Reshaping a minibinder against MjaVIP

A phenylalanine on one of the target's helices stands out at this site, with an isoleucine, a leucine and a phenylalanine of the starting binder gathered around it. The target is the putative type II restriction enzyme MjaVIP from Methanocaldococcus jannaschii, and the binder is an 83-residue minibinder that meets it with two helices. The structures here are computer models, and every effect on binding is predicted from them rather than measured.

Target sequence: MLHFGGFIMEINHISKILEKEREEYIRNKVEEYLKQGFSKDDAVNKANQSWRTYIGHRIQDVIYNLLKKFLKDSGLKVTTDKALNNRNLPEELDKVKRLIAINYGEYLFLPDADVIVYKVENNDIKIIAIISVKNSFRERRFETTYWKLKLKESPVTSHIKVFLATPDKDNEISYKCPNGKPKKMRIILEYELDGIYFLKEDFEETEKAKHFGKIVEDIIEISKKL

Starting binder: SDLEKRAEILIEFAEYLIRLAEELLEEGRPKFAIEWLKMAVRFLQLALELARKNNLDELAERIEKLIERAKELIERAEKIKES

Here is the predicted structure of the unmutated complex.
């Protein structure tokens, strides 16, 4: 089926779009921080951190809007962890929040999920998947696998699929090592997660490691089994 | 029809990308805005192909107007980038 073939190709260019602006963004931010009185070294460090925050939020927003629009005709709804942390939740989102919360004794915490896909059937809410969005794996590289393991511990949440979406801009998990073996991080992420979806054209494809555009069909197929 | 639904989804996502680009222009980031607008035009071109294949003339006209708007925004962003 070619109804979304061109879509898959275009989405693979997201990481290239974001990288084209990195140098100018950082230069402008350094100038801004210098005007605020920071030292050159501090301004550079702050600018790089600003970029990482900015690009992470941009990727999450694009993915959220993409999934929301491309899943709606399949009866699937999409929300975010940010939306679930609002003080005045609609009843439907309050139910979604309660269904994914993890019990730590006296405390309930949300998994670190950027995007949540669910459906409503006969006033019941079923959580289909959570998608963690990571631009790079410099810090907290296995946080997503931790949340998958926690969700597996309860029969209420064990069905929830946990996906990683990434441009993998530094090629930390895209390719094999020179000796032909997969990188250790790739082995662990692929083993533990339900799928890895790349926002770029070139990477080592497997049954679980796919182009991001495939996530729409995969989520729809999963939702039919629930 | 399925082709009409697919075209509408592509249009809706392209409209989101156009709004994203407009926000970037307001933030003084025309180089970012241009790239997202180019992606929006590509999605609109895909939608236009579907509309024409299914002989949806009114939808095709609407898509053509959206493409023209997006291209006008690209031209404005190019001028801002050069200044």
């Amino acid at each position: 089926m070619l109804h979304f073939g061109g879509f898959i190709m275009e989405i693979n260019h997201i990481s290239k779009i974001l990288e084209k602006e990195r140098e100018e963004y950082i230069r402008n931010k350094v100038e801004e921080y210098l005007k605020q009185g920071f030292s050159k070294d501090d301004a550079v460090n702050k600018a790089n951190q600003s970029w990482r925050t900015y690009i992470g939020h941009r990727i999450q927003d694009v993915i959220y809007n993409l999934l929301k629009k491309f899943l709606k005709d399949s009866g699937l709804k999409v929300t975010t962890d940010k939306a679930l942390n609002n003080r005045n939740l609609p009843e439907e989102l309050d139910k979604v929040k309660r269904l994914i919360a993890i019990n730590y004794g006296e405390y309930l915490f949300l998994p670190d999920a950027d995007v949540i896909v669910y459906k409503v059937e006969n006033n019941d809410i079923k959580i289909i998947a959570i998608i963690s969005v990571k631009n790079s794996f410099r810090e907290r590289r296995f946080e997503t696998t931790y949340w998958k393991l926690k969700l597996k511990e309860s029969p209420v949440t064990s069905h929830i699929k946990v996906f990683l979406a990434t441009p993998d801009k530094d090629n930390e998990i895209s390719y094999k090592c020179p000796n032909g073996k997969p990188k250790k991080m790739r082995i662990i992420l692929e083993y533990e997660l339900d799928g890895i979806y790349f926002l770029k054209e070139d990477f080592e494809e497997t049954e679980k490691a796919k182009h991001f555009g495939k996530i729409v069909e995969d989520i729809i197929e999963i939702s039919k089994k629930l | 029809s399925d082709l009409e639904k697919r075209a509408e989804i592509l249009i809706e996502f392209a409209e989101y990308l156009i709004r994203l680009a407009e926000e970037l222009l307001e933030e003084g980031r025309p180089k970012f805005a241009i790239e997202w607008l180019k992606m929006a035009v590509r999605f609109l071109q895909l939608a236009l192909e579907l509309a024409r294949k299914n002989n949806l003339d009114e939808l095709a006209e609407r898509i053509e107007k959206l493409i023209e708007r997006a291209k006008e925004l690209i031209e404005r962003a190019e001028k801002i980038k050069e200044s």

Each trial makes substitutions in the binder and is compared with the best design so far.

With R6S and R42K, predicted binding stays where it was. In the first helix, serine keeps arginine's contact with target F4 and adds L2. In the second, lysine still lies against target E10 but loses the salt bridge, which suggests that this charge pair is dispensable. Neither substitution is kept.

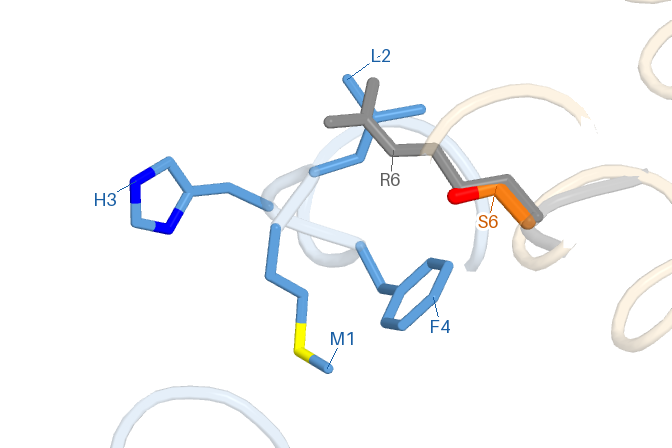
R6S near target M1, L2, H3 and F4, with the old side chain gray, the new one orange and target residues blue. These views use one predicted model apiece and draw its polar contacts as dashes; some don't hold up in repeat predictions, and the text doesn't count them.

For R6L with I9M, the predicted result is a gain. Leucine leaves target F4 and only grazes F70, the phenylalanine introduced above. Methionine keeps isoleucine's contact with target F70 and extends to D73. Its longer reach may be what helps, although the pair cannot be separated here. Both are carried forward.

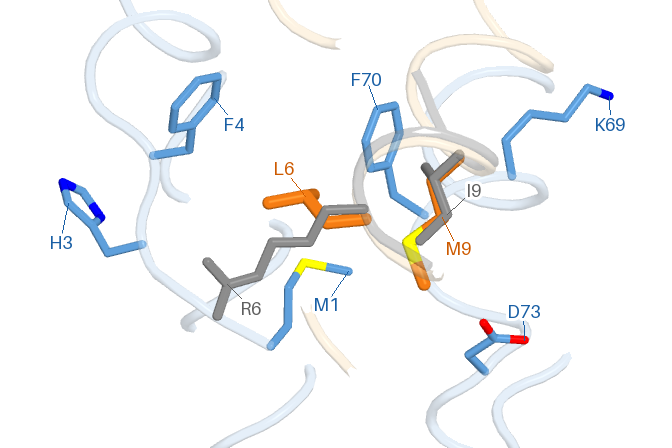
I9M and R6L with target F4, F70 and D73.

The next trial combines L6R, M9L and F43I, and the prediction is weaker binding. Arginine returns to target F4, while leucine no longer reaches target D73. In the second helix, isoleucine touches target F7 and E10 but misses I11, which the larger ring reached. Reduced packing on both helices could explain the loss, and the set is dropped.

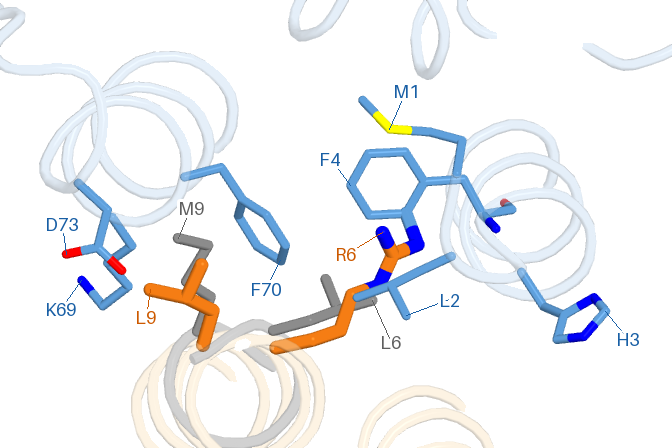
M9L and L6R with target F4, F70 and D73.

Swapped into the best design so far, L6R and Y16F do not alter modelled binding. Arginine merely brushes target M1 and L2. At position 16 in the first helix, phenylalanine keeps the ring against target D61, V62 and N65 but loses tyrosine's hydrogen bonds to D61 and the V62 backbone. The hydroxyl therefore seems to add little. Neither change is adopted.

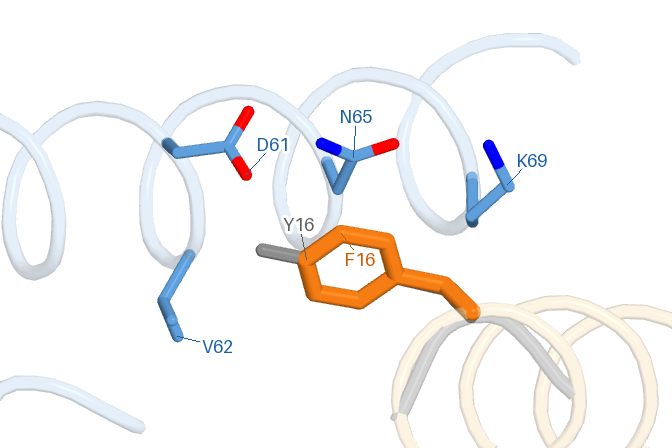
Y16F beside target D61, V62, N65 and K69.

When it comes to L6R, L46E and L50E, predicted binding gets far worse. Arginine rests on target H3 and F4. In the second helix, position 46 trades target F4 and G6 for F7, while position 50 has no stable target contact before or after. Putting charges where leucines sat may be costly beside nonpolar groups, or may disturb the binder's own fold. The set is discarded.

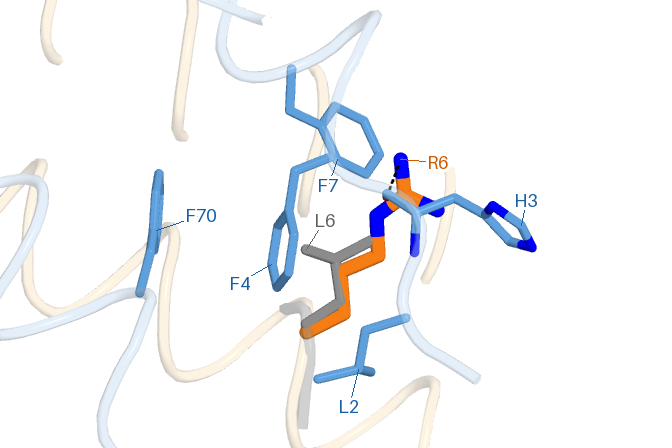
L6R with target H3, F4, F7 and F70.

For K5Y alone, the computed result is a loss. Lysine and tyrosine both just skim target D73 from the first helix, so the local contacts offer no explanation. Elsewhere, binder M9 loses target D73 and binder Y16 loses its hydrogen bond to the target backbone, hinting at an indirect effect. Lysine stays.

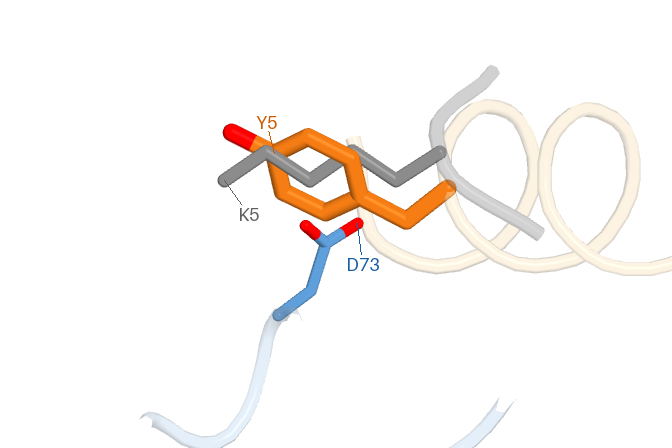
K5Y beside target D73.

M9Q and L10Y come next, and the prediction is improved binding. Glutamine remains against target F70, and its amide forms hydrogen bonds with the F70 backbone and with D73, where methionine offered only packing. Tyrosine meets target F7 and F70 as leucine did, now with an aromatic ring. Either the polar bonds or the ring could be responsible, and both substitutions are carried forward.

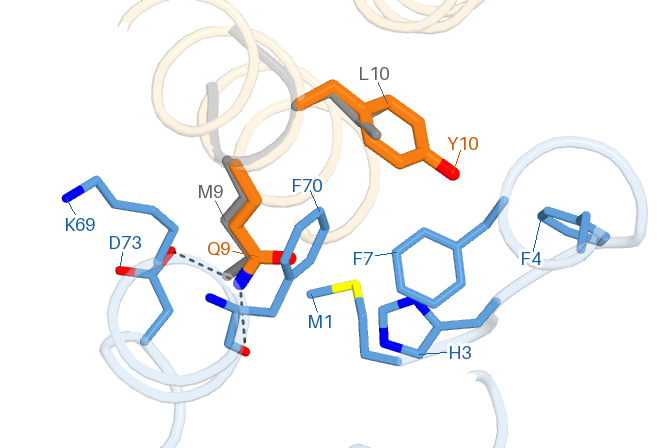
M9Q and L10Y with target F7, F70 and D73.

Introduced together, Q9L, R29I and R42T severely impair predicted binding. The binder can no longer be placed reliably, so its new contacts are unknown. Previously, Q9 made hydrogen bonds to target F70 and D73, the loop residue R29 had a salt bridge to target E21 and a hydrogen bond to Y54, and R42 paired with target E10. Removing so many polar anchors at once plausibly causes the loss. None of these changes is kept.

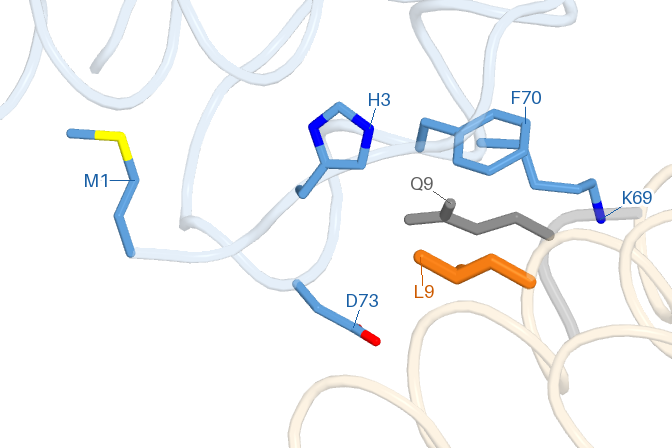
Q9L with target K69, F70 and D73.

With L46M alone, modelled binding gets worse. Leucine sits against target G6, and methionine adds F7 and E10. Meanwhile, binder Q9 loses its hydrogen bond to target D73, and binder W36 loses target I14 while gaining a bond to E21. Extra local contact may thus come at the expense of the wider fit. Leucine stays.

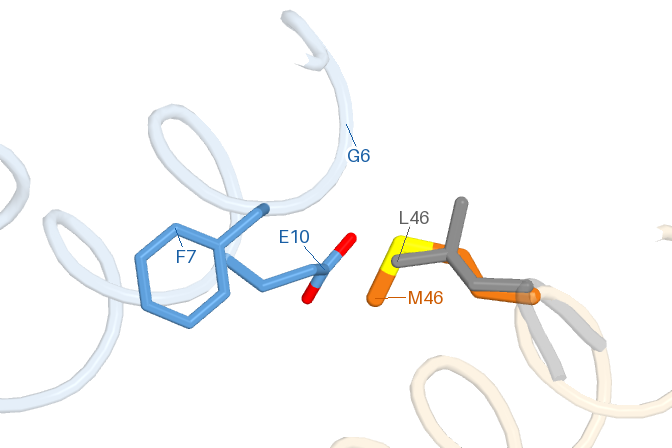
L46M against target G6, F7 and E10.

For L6R with M39L, the predicted result is a slight gain. Position 6 moves from target M1 to F70 and forms a salt bridge with target E217. In the second helix, leucine keeps target E10 and I17 and exchanges I14 for H13. The bridge is a tempting explanation, but arginine did not form it in earlier trials, and the less flexible leucine may also contribute. Both are carried forward.

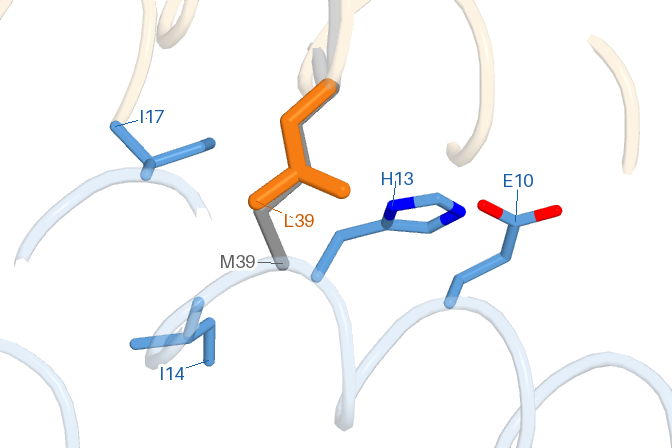
M39L among target E10, H13, I14 and I17.

Y10L, F43Y and L46M are tried together, and the prediction is much weaker binding. Leucine keeps target F7 and F70 but loses H3, and methionine moves from target H3 and G6 to F7 and E10. Tyrosine at 43 makes hydrogen bonds to the backbone of target F7 and I11 but no longer packs against I11. Its hydroxyl may suit this largely nonpolar spot poorly, though it is not tested alone. The set is dropped.

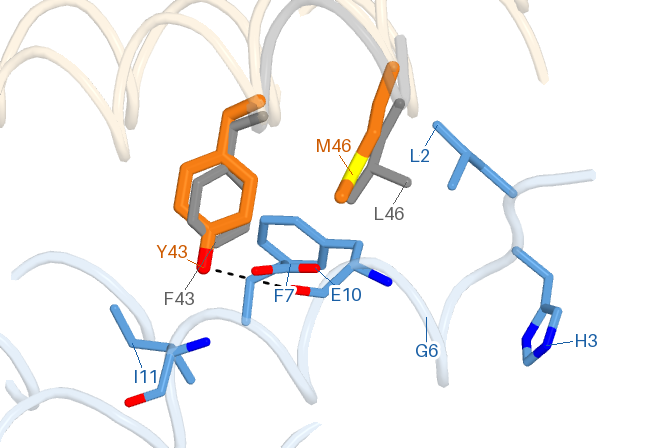
F43Y and L46M with target G6, F7, E10 and I11.

Placed in the best design so far, Y10L, E12D and L46M leave expected binding about the same. Leucine touches only target F70, and methionine only target E10. In the first helix, the shorter aspartate preserves glutamate's contact with target K69 and its salt bridge to K72. Because Y10L and L46M are tolerated here, suspicion for the previous loss falls on F43Y. Nothing is adopted.

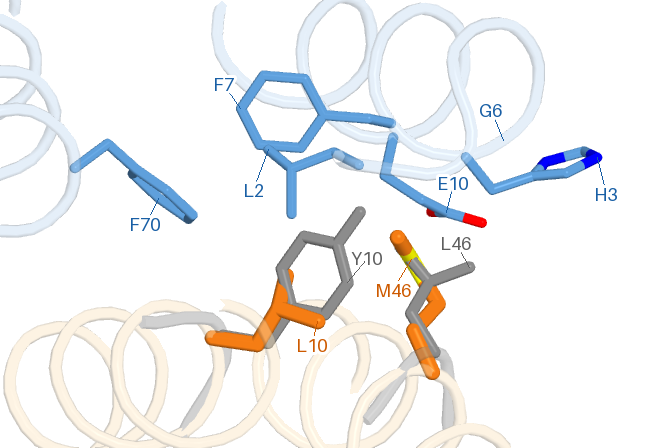
L46M and Y10L with target H3, E10 and F70.

When it comes to K5R, Y10L and L46M, predicted binding gets slightly worse. Arginine lies against target D73 just as lysine did. Position 10 gives up target H3 and F7, and position 46 trades target H3 for F7 and E10. Binder L50 loses H3 as well, so looser cover of the target's N-terminal end may account for the small decline. These changes are set aside.

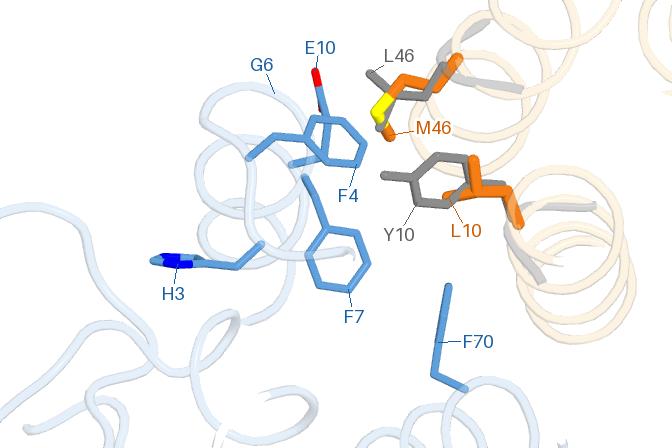
L46M and Y10L with target H3, G6, F7, E10 and F70.

For R42A, the computed result is parity with the best design so far. Alanine still touches target E10 but gives up the salt bridge and the contact with target H13. Such bridges often contribute little because water competes for both charges. This agrees with the R42K trial and makes R42T a less likely cause of the earlier severe loss. Arginine is retained.

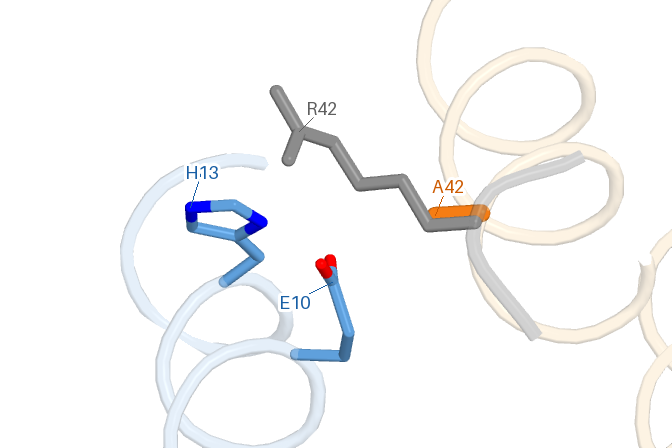
R42A beside target E10 and H13.

Y10L, E35L and L46M follow, and the prediction is far weaker binding. Position 10 keeps only target F70, and methionine scarcely reaches target H3. In the second helix, glutamate had touched target I17 and formed a salt bridge with K20, whereas leucine lies against I14 and I17, and the whole binder shifts. The other two substitutions have appeared together with little penalty, so E35L is the likely cause, perhaps because that bridge helps position the helix. The set is discarded.

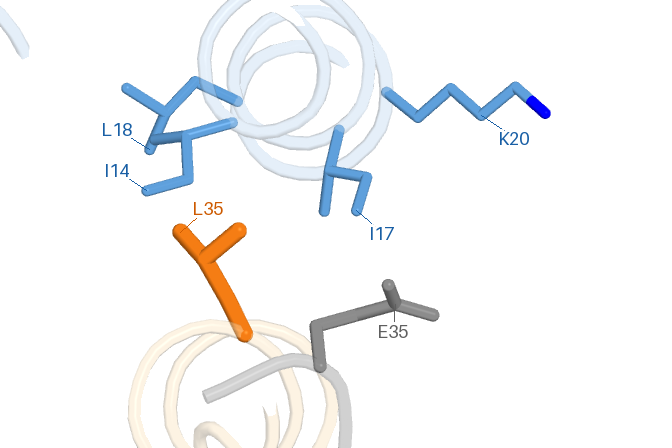
E35L with target I14, I17, L18 and K20.

The best design overall is the one reached with L6R and M39L. It differs from the start by I9Q, L10Y and M39L, with position 6 back at arginine, and is predicted to bind far better than the starting binder.

Final binder: SDLEKRAEQYIEFAEYLIRLAEELLEEGRPKFAIEWLKLAVRFLQLALELARKNNLDELAERIEKLIERAKELIERAEKIKES

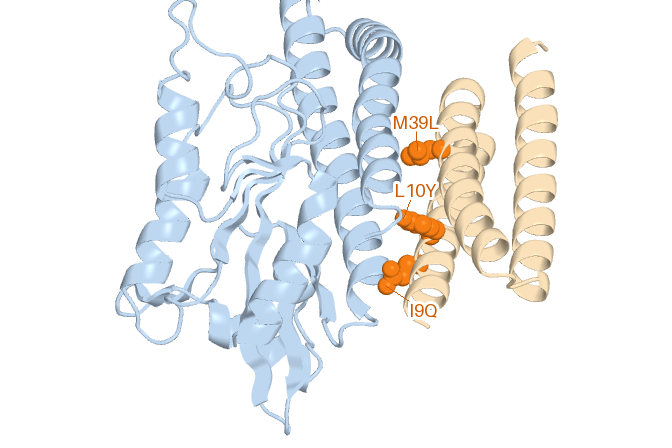
The final complex, with the target pale blue, the binder pale orange and the side chains that differ from the start as orange spheres.

Against this target, the predictions favor a nonpolar core bordered by well-placed polar groups. Binder F13, Y16, W36 and F43 supply aromatic packing, although F13 and W36 are never varied. Around target F70, the favored pairing is a hydrogen-bonding glutamine at 9 with tyrosine at 10, and leucines suit positions 39 and 46. At the border, the models support an acid at 35 facing target K20 and, less certainly, arginine at 29 facing target E21. Positions 6 and 42 appear tolerant, as does removing the hydroxyl at 16 or shortening the acid at 12.

The predictions argue against tyrosine at 5 and methionine at 46, each unfavorable alone. On the evidence of combined substitutions, they also discourage replacing phenylalanine at 43 with isoleucine or tyrosine, placing acids at 46 and 50, and exchanging the polar side chains at 9, 29 and 35 for purely hydrocarbon ones.